# Shaping a minibinder around a toxin's tryptophan

A tryptophan sits on a helix of the target, a type II toxin-antitoxin system RelE/ParE family toxin from Parabacteroides, with methionine and leucine side chains one turn along. The starting 67-residue minibinder lays two helices over this region and pairs a short strand with a target strand nearby. All structures and binding changes here are computed predictions, not experimental observations.

Target sequence: MKEKDIVLLRRIVHTEEYDRFYSLLTPGAQKKIDWSLMLIESIQILSAKIVKKLVNTSFYELRVSQDNEYRIILFAIDKTNLLEAEKVLLLNGFVKKSTKDYKREIKKAEKLLNDYIDGNNK

Starting binder: MAIRERRRGVKFSPEMRELISLLQKLQKQAIENGEDGSALIEAQSVLRSVADDSPEAEAILDQLKAL

Modelled complex:
């Protein structure tokens, strides 16, 4: 999809779990996340300060610093990597406070992804 | 599970759209030329900050326009 002078490289879809997280954020945090998502849609090679692969998983994390350290777990739907992906799924989001948060939220993301896959295999 | 397509209801200023478009063009050119995009990577981080009206963001905007 093309908006005037911007070519969109990736489409973003998201779960209700992501929506619940997003709805609880301050307007400033929401705005910065929205900007970061526009970069994911528009920029082929993304800075690791913005999006980073989670080691030993199939997931990436979107990294947003505002009033908190926000993390959004996402998955490349149509390719094996984000660089080549044209469709991306936002699974869940959280505030990073400790390393225990990652283990819990990755497990939640795995369940969300499995539910997505099962819904498509009808 | 309900899956929703991202709604792009937030309008970006003409200046912000121009910056994204410029960054897309410059990164494509760097890739085609086999060049390192390190300055472009820093620009991505600043682009996220431009909504904060910071003097750093304005400086990066000027740098991008000079490329």

Every change is to the binder, and target residues are labelled as such. Each variant is made from, and compared with, the current lead, initially the starting binder.

## The strand and the helical face

Problem: What does E5Q+R6F+F12M+R48F do?

Solution: It is predicted to be tolerated, and the lead stays. Strand residue 5 and loop residue 6 lose salt bridges to target R11 and E41, but F6 keeps the backbone bond to target I12. M12 still covers target W35 and M38. In helix 2, F48 gives up hydrogen bonds while lying against target L39, I50 and V64, so nonpolar contact may offset the polar losses.

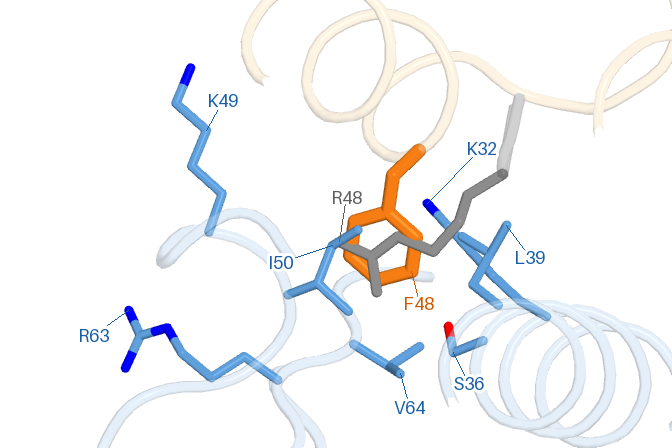
R48F near target S36, L39, I50 and R63, with the old side chain gray, the new one orange and target residues blue. Only one of the repeated predictions is pictured each time, with dashes for its possible hydrogen bonds; the discussion ignores those that don't recur across predictions.

Problem: How does A2S+R4S+R6L+L47K fare?

Solution: This is a poorer predicted binder and is dropped. No reliable pose emerges, leaving only the old contacts to reason from. Serine cannot reproduce the salt bridges from strand residue R4 to target E16 and D19, nor leucine the one from R6 to target E41. Losing them together may matter, though no change is isolated.

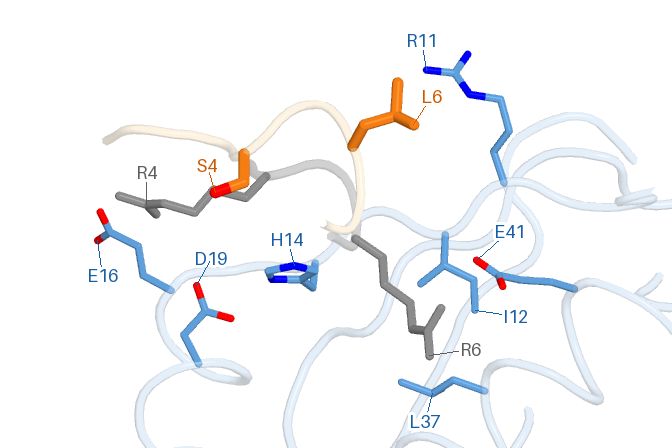
R6L and R4S laid onto the earlier pose, near target H14, E16, D19 and E41.

Problem: What follows from F12V+Q44I+L47M?

Solution: Predicted binding hardly moves, so the lead is unchanged. The smaller V12 keeps target M38 but loses W35, which M47 only grazes. In helix 2, I44 trades hydrogen bonds to the backbone of target I45 and S47 for contact with target L39. Those bonds appear dispensable in this combination.

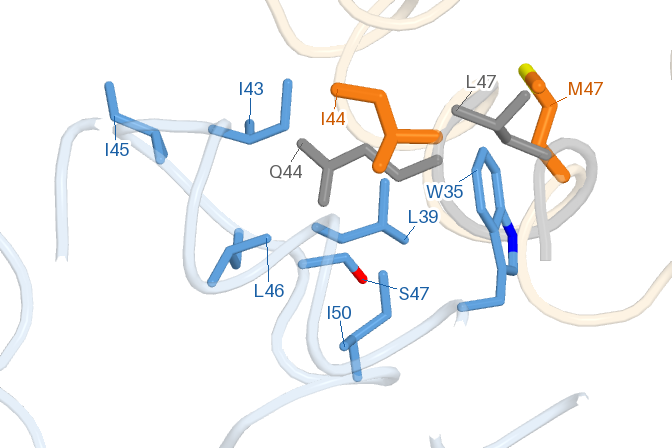
Q44I and L47M near target W35, L39, I45 and S47.

Problem: Where does R6G+L23I+L47N+R48F leave the design?

Solution: The set is predicted to be tolerated, without displacing the lead. G6 retains the backbone bond to target I12, while neighbouring R7 takes up a salt bridge to target E41, perhaps compensating for the missing arginine. I23 still meets target I43, N47 hydrogen-bonds to target K32, and F48 moves onto target W35.

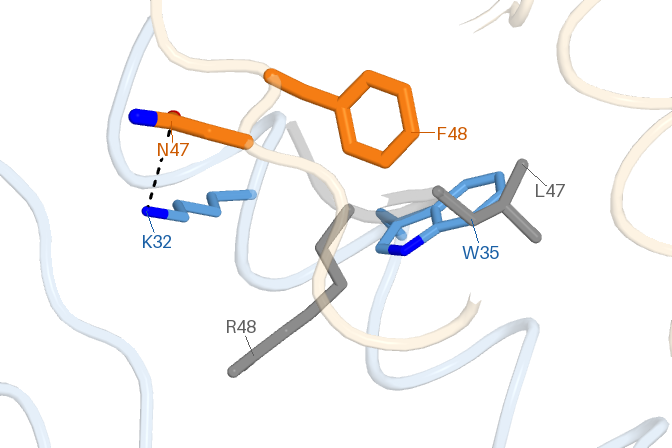
R48F and L47N near target K32 and W35, with the old binder laid onto the new pose.

## Where the two helices meet the target

Problem: What is the effect of E5N+I20E+E42T?

Solution: It is predicted to impair binding severely and is discarded. The complex cannot be modelled with confidence. I20, in helix 1, rested against target I6, and a charge in that nonpolar setting is a plausible cause. The E5 salt bridge to target R11 was already lost harmlessly alongside other changes, and E42 had no steady contact.

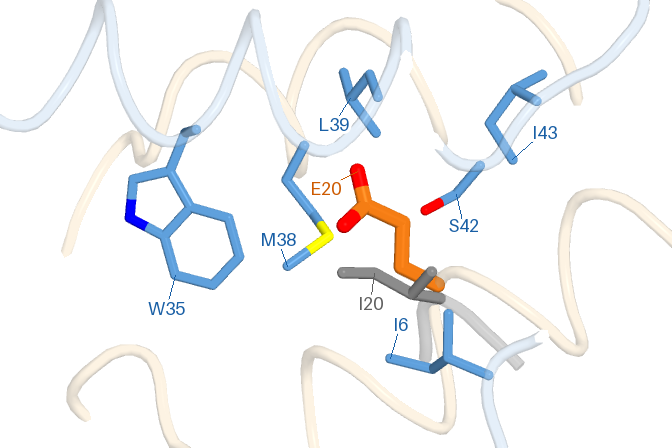
I20E laid onto the earlier pose, near target I6, M38, L39 and I43.

Problem: How does Q44S+A51G compare?

Solution: It is predicted to improve binding and becomes the current lead. S44 keeps contact with target L46 and the bond to the target S47 backbone, but no longer reaches target I43 or I45. G51, in the loop after helix 2, largely lets go of target W35. Meanwhile binder I20 gains target I43, and the L47 backbone bonds to target W35. Smaller residues may let the helices settle differently.

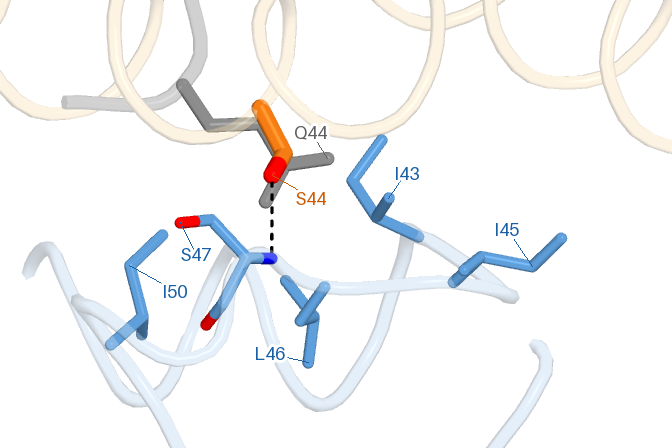
Q44S near target I43, I45, L46 and S47.

## Helix 2 and the surrounding contacts

Problem: What happens with L47E+R48A?

Solution: The pair is predicted to diminish binding sharply and is rejected. R48 lay against target W35, L39 and I50 and hydrogen-bonded to target S36 and the backbone of K49 and R63. Alanine is too short for any of this, and E47 loses the backbone bond to target W35. Either the vacated space or the new charge could be responsible.

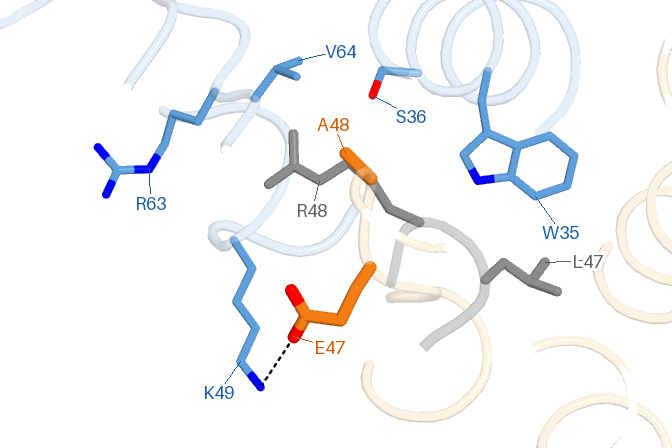
R48A and L47E near target W35, S36, K49 and R63, with the old binder laid onto the new pose.

Problem: What does A2Y+R48E bring?

Solution: It is predicted to be tolerated, and the lead holds. Near the binder's N-terminus, Y2 adds a backbone bond to target E16. E48 loses arginine's hydrogen bonds yet still lies against target L39 and I50. Since even charge reversal passes here, side-chain reach may matter more at 48 than positive charge.

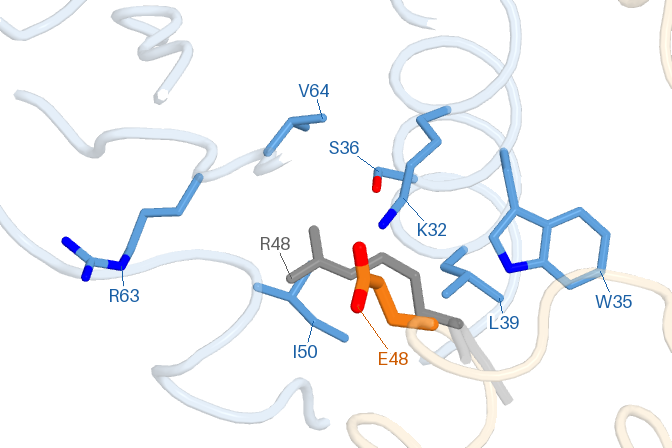
R48E near target S36, L39, I50 and R63.

Problem: How does R8N+I20S turn out?

Solution: It is a much poorer predicted binder, with no trustworthy pose, and is set aside. Loop residue R8 touched target L8 and paired with target E41, while I20 contacted target I6 and I43. Earlier variants lost that salt bridge without harm, which points suspicion at a second polar replacement of I20.

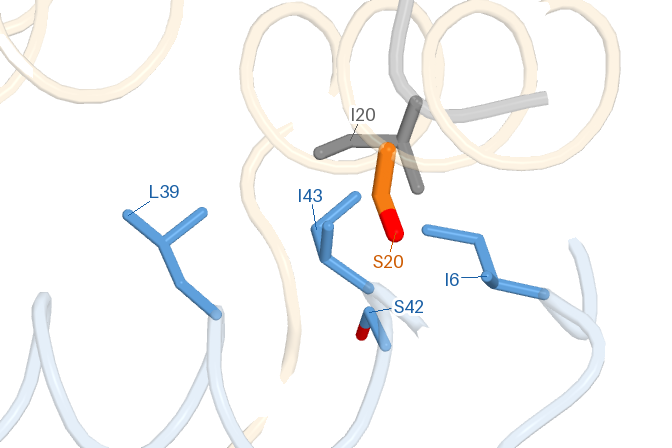
I20S laid onto the earlier pose, near target I6, L39 and I43.

Problem: What comes of I41V+R48Q?

Solution: These changes are predicted to boost binding, and both are carried forward. V41 keeps isoleucine's contacts with target I45 and S47. Q48 loses target W35 and K49 but preserves contact with target L39 and I50 and hydrogen bonds to target S36 and the R63 backbone. A neutral amide may suit a site bordered by lysine and arginine, although the changes are not separated.

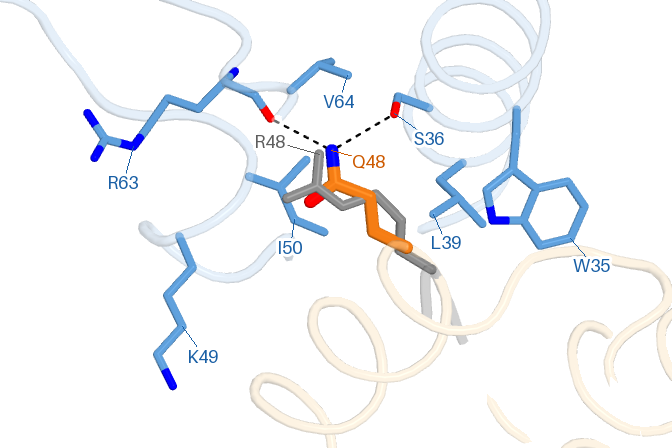
R48Q near target S36, L39, I50 and R63.

Problem: What does M16V+V41R do?

Solution: The pair is predicted to be damaging and is not kept. V16, in helix 1, still touches target W35, and R41 adds target L46 to its contacts with I45 and S47. The contacts do not explain the decline, though a large charged residue may sit poorly beside that largely nonpolar loop.

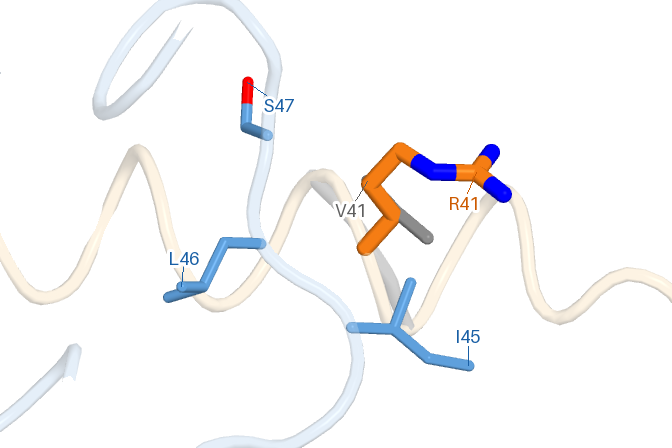
V41R near target I45, L46 and S47.

## Helix 1 and the edges of the interface

Problem: How does M16Q+R17V+S49D fare?

Solution: It is a better predicted binder and takes over as the current lead. Q16 stays against target W35. Where R17 met only target I6, V17 also meets target M1, K2 and E3. In helix 2, previously unengaged position 49 now forms a salt bridge with target K32. Both the broader packing and the charge pair could contribute.

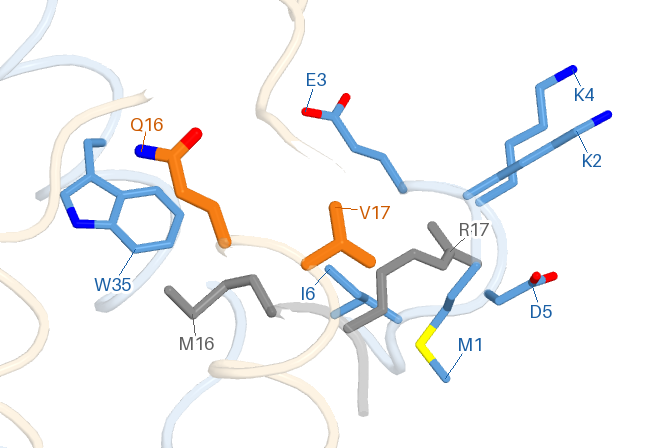
R17V and M16Q near target M1, K2, E3, I6 and W35.

Problem: What results from F12K+Q24H+S44V?

Solution: It is predicted to be highly damaging, so the lead remains. K12 keeps target M38 but loses the phenyl ring's contacts with target E3, D34 and W35. In helix 1, H24 keeps the bond to the target S42 backbone but loses the one to target V7. V44 cannot supply serine's bond to target S47. Nonpolar replacements at 12 and 44 passed earlier, making K12 and H24 the likelier culprits.

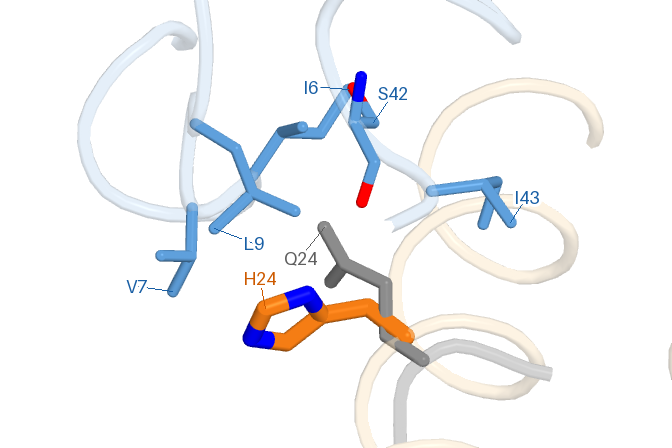
Q24H near target V7, L9 and S42.

Problem: What is the effect of I31R+S45G?

Solution: Predicted binding is essentially level, and neither change is adopted here. R31, in helix 1, loses isoleucine's contact with target I45 and only brushes target Q44. G45, in helix 2, exchanges packing against target K49 and I50 for a backbone bond to the former, which also pairs with binder D49. Gains and losses may cancel.

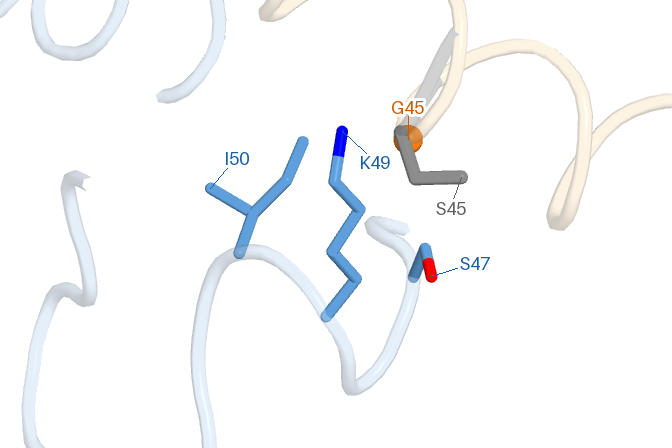
S45G near target S47, K49 and I50.

Problem: How does A2G+R6Q+I20M compare?

Solution: It is predicted to be tolerated, leaving the lead in place. G2 bonds to the target E16 backbone. Q6 loses the salt bridge to target E41 but keeps the backbone pairing with target I12 and bonds to target H14. M20 retains target I6, W35, M38 and L39 and adds S42 and I43, consistent with a need for nonpolar bulk here.

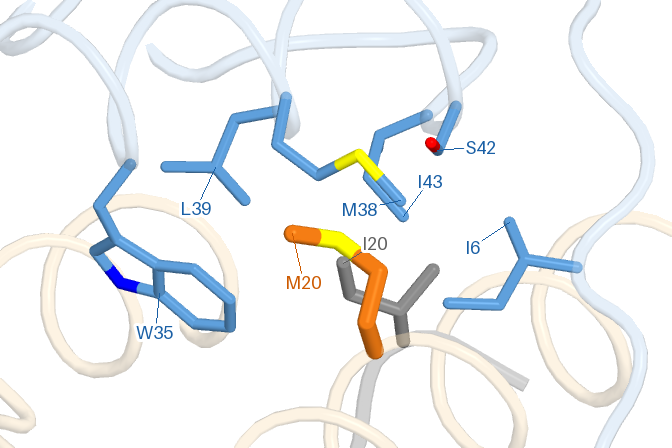
I20M near target I6, W35, M38, L39 and I43.

## The binder's loop and the target's N-terminus

Problem: What follows from R6E+R8E+F12V+V17A?

Solution: The combination is predicted to impair binding and is dropped. E6 loses the backbone bond to target I12 and the salt bridge to target E41, and E8 finds no steady partner. Repulsion from the acidic target E41 may displace this loop. V12 also loses target E3 and D34, and A17 keeps only target I6, so the cause may be shared.

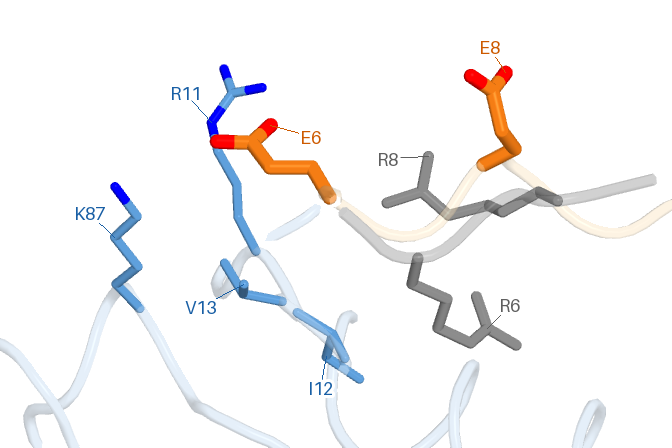
R6E and R8E near target R11, I12 and V13, with the old binder laid onto the new pose.

Problem: What does E18M+V46E bring?

Solution: It is predicted to be neutral, and the lead stands. Neither original residue, in helix 1 and helix 2 respectively, has a steady target contact. M18 only skims target M1 and E46 stays unengaged, which probably explains the indifference.

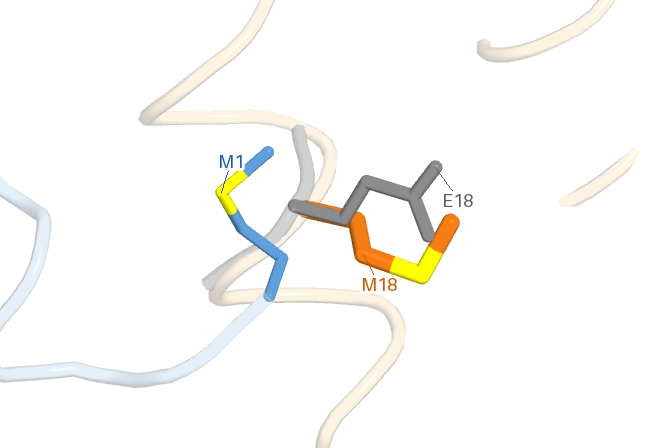
E18M near target M1.

Problem: What happens with S21V+S45G+E56A+A57L?

Solution: The set is predicted to be advantageous and becomes the current lead. S21, in helix 1, touched only target M1, whereas V21 also lies against target D5 and I6, extending the nonpolar surface beside binder V17 and I20. G45 gives up most of serine's contact with target K49 and I50, and positions 56 and 57 in helix 3 remain unengaged. V21 is the most direct explanation, but indirect effects cannot be excluded.

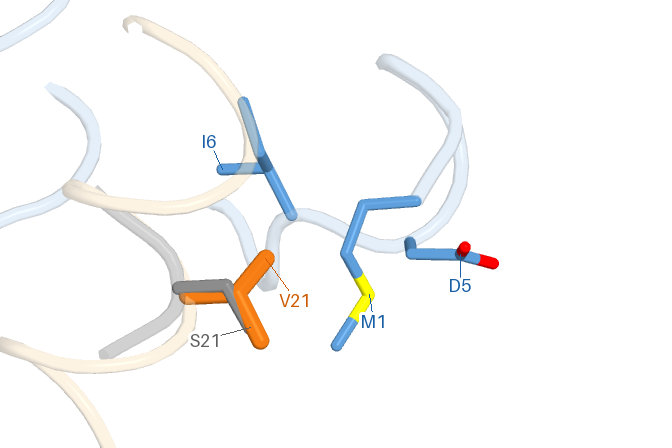
S21V near target M1, D5 and I6.

Problem: How does R6W+Q16S turn out?

Solution: It is predicted to diminish binding and is not retained. W6 keeps the backbone bond to target I12 and spreads across target D34, L37, M38 and E41, but loses arginine's salt bridge and its bond to the target D34 backbone. S16 still touches target W35. Phenylalanine made the same contacts at 6 without harm, so the contacts leave the result unexplained. Tryptophan's bulk or the shorter residue at 16 may be responsible.

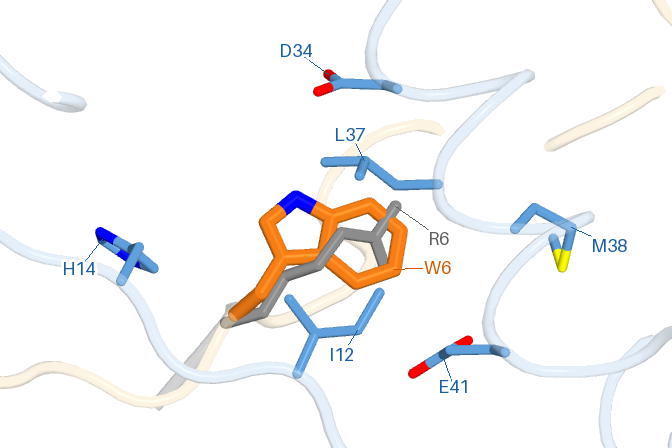
R6W near target I12, D34, L37, M38 and E41.

## What this target wants from a binder

The best design carries M16Q+R17V+S21V+I41V+Q44S+S45G+R48Q+S49D+A51G+E56A+A57L. It is a far better predicted binder than the start, with a confidently modelled interface.

Final binder: MAIRERRRGVKFSPEQVELIVLLQKLQKQAIENGEDGSALVEASGVLQDVGDDSPALEAILDQLKAL

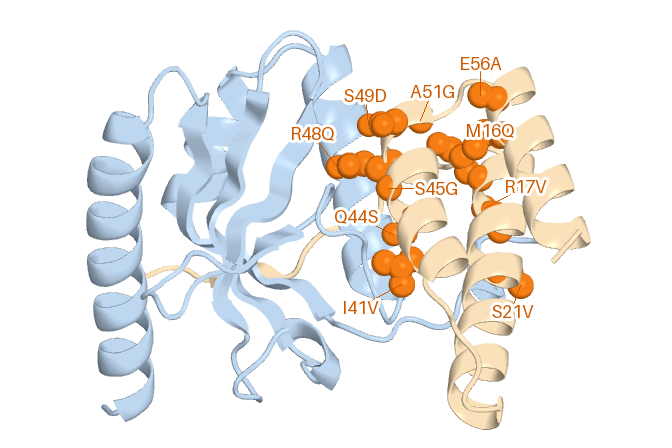
The final complex, with the target pale blue, the binder pale orange and side chains that differ from the start as orange spheres.

The predictions favor a nonpolar core over target I6, W35, M38 and L39, supplied by isoleucine or methionine at binder position 20 and a hydrophobic residue such as phenylalanine at 12. Valines at 17 and 21 extend it toward the target's N-terminus. Along helix 2, the favored pattern is compact residues at 41, 44 and 51, a glutamine at 48 that both packs and hydrogen-bonds, and an aspartate at 49 near target K32.

They also favor keeping the strand's backbone pairing with target I12 and H14, R4 facing target E16 and D19, and Q24 bonding to the backbone of target V7 and S42. Position 6 accepts several side chains.

The features to avoid, each inferred from variants with several changes, are polar residues at 20, lysine at 12, acids at both 6 and 8, arginine at 41, short side chains at 16, and alanine at 48 beside a charge at 47.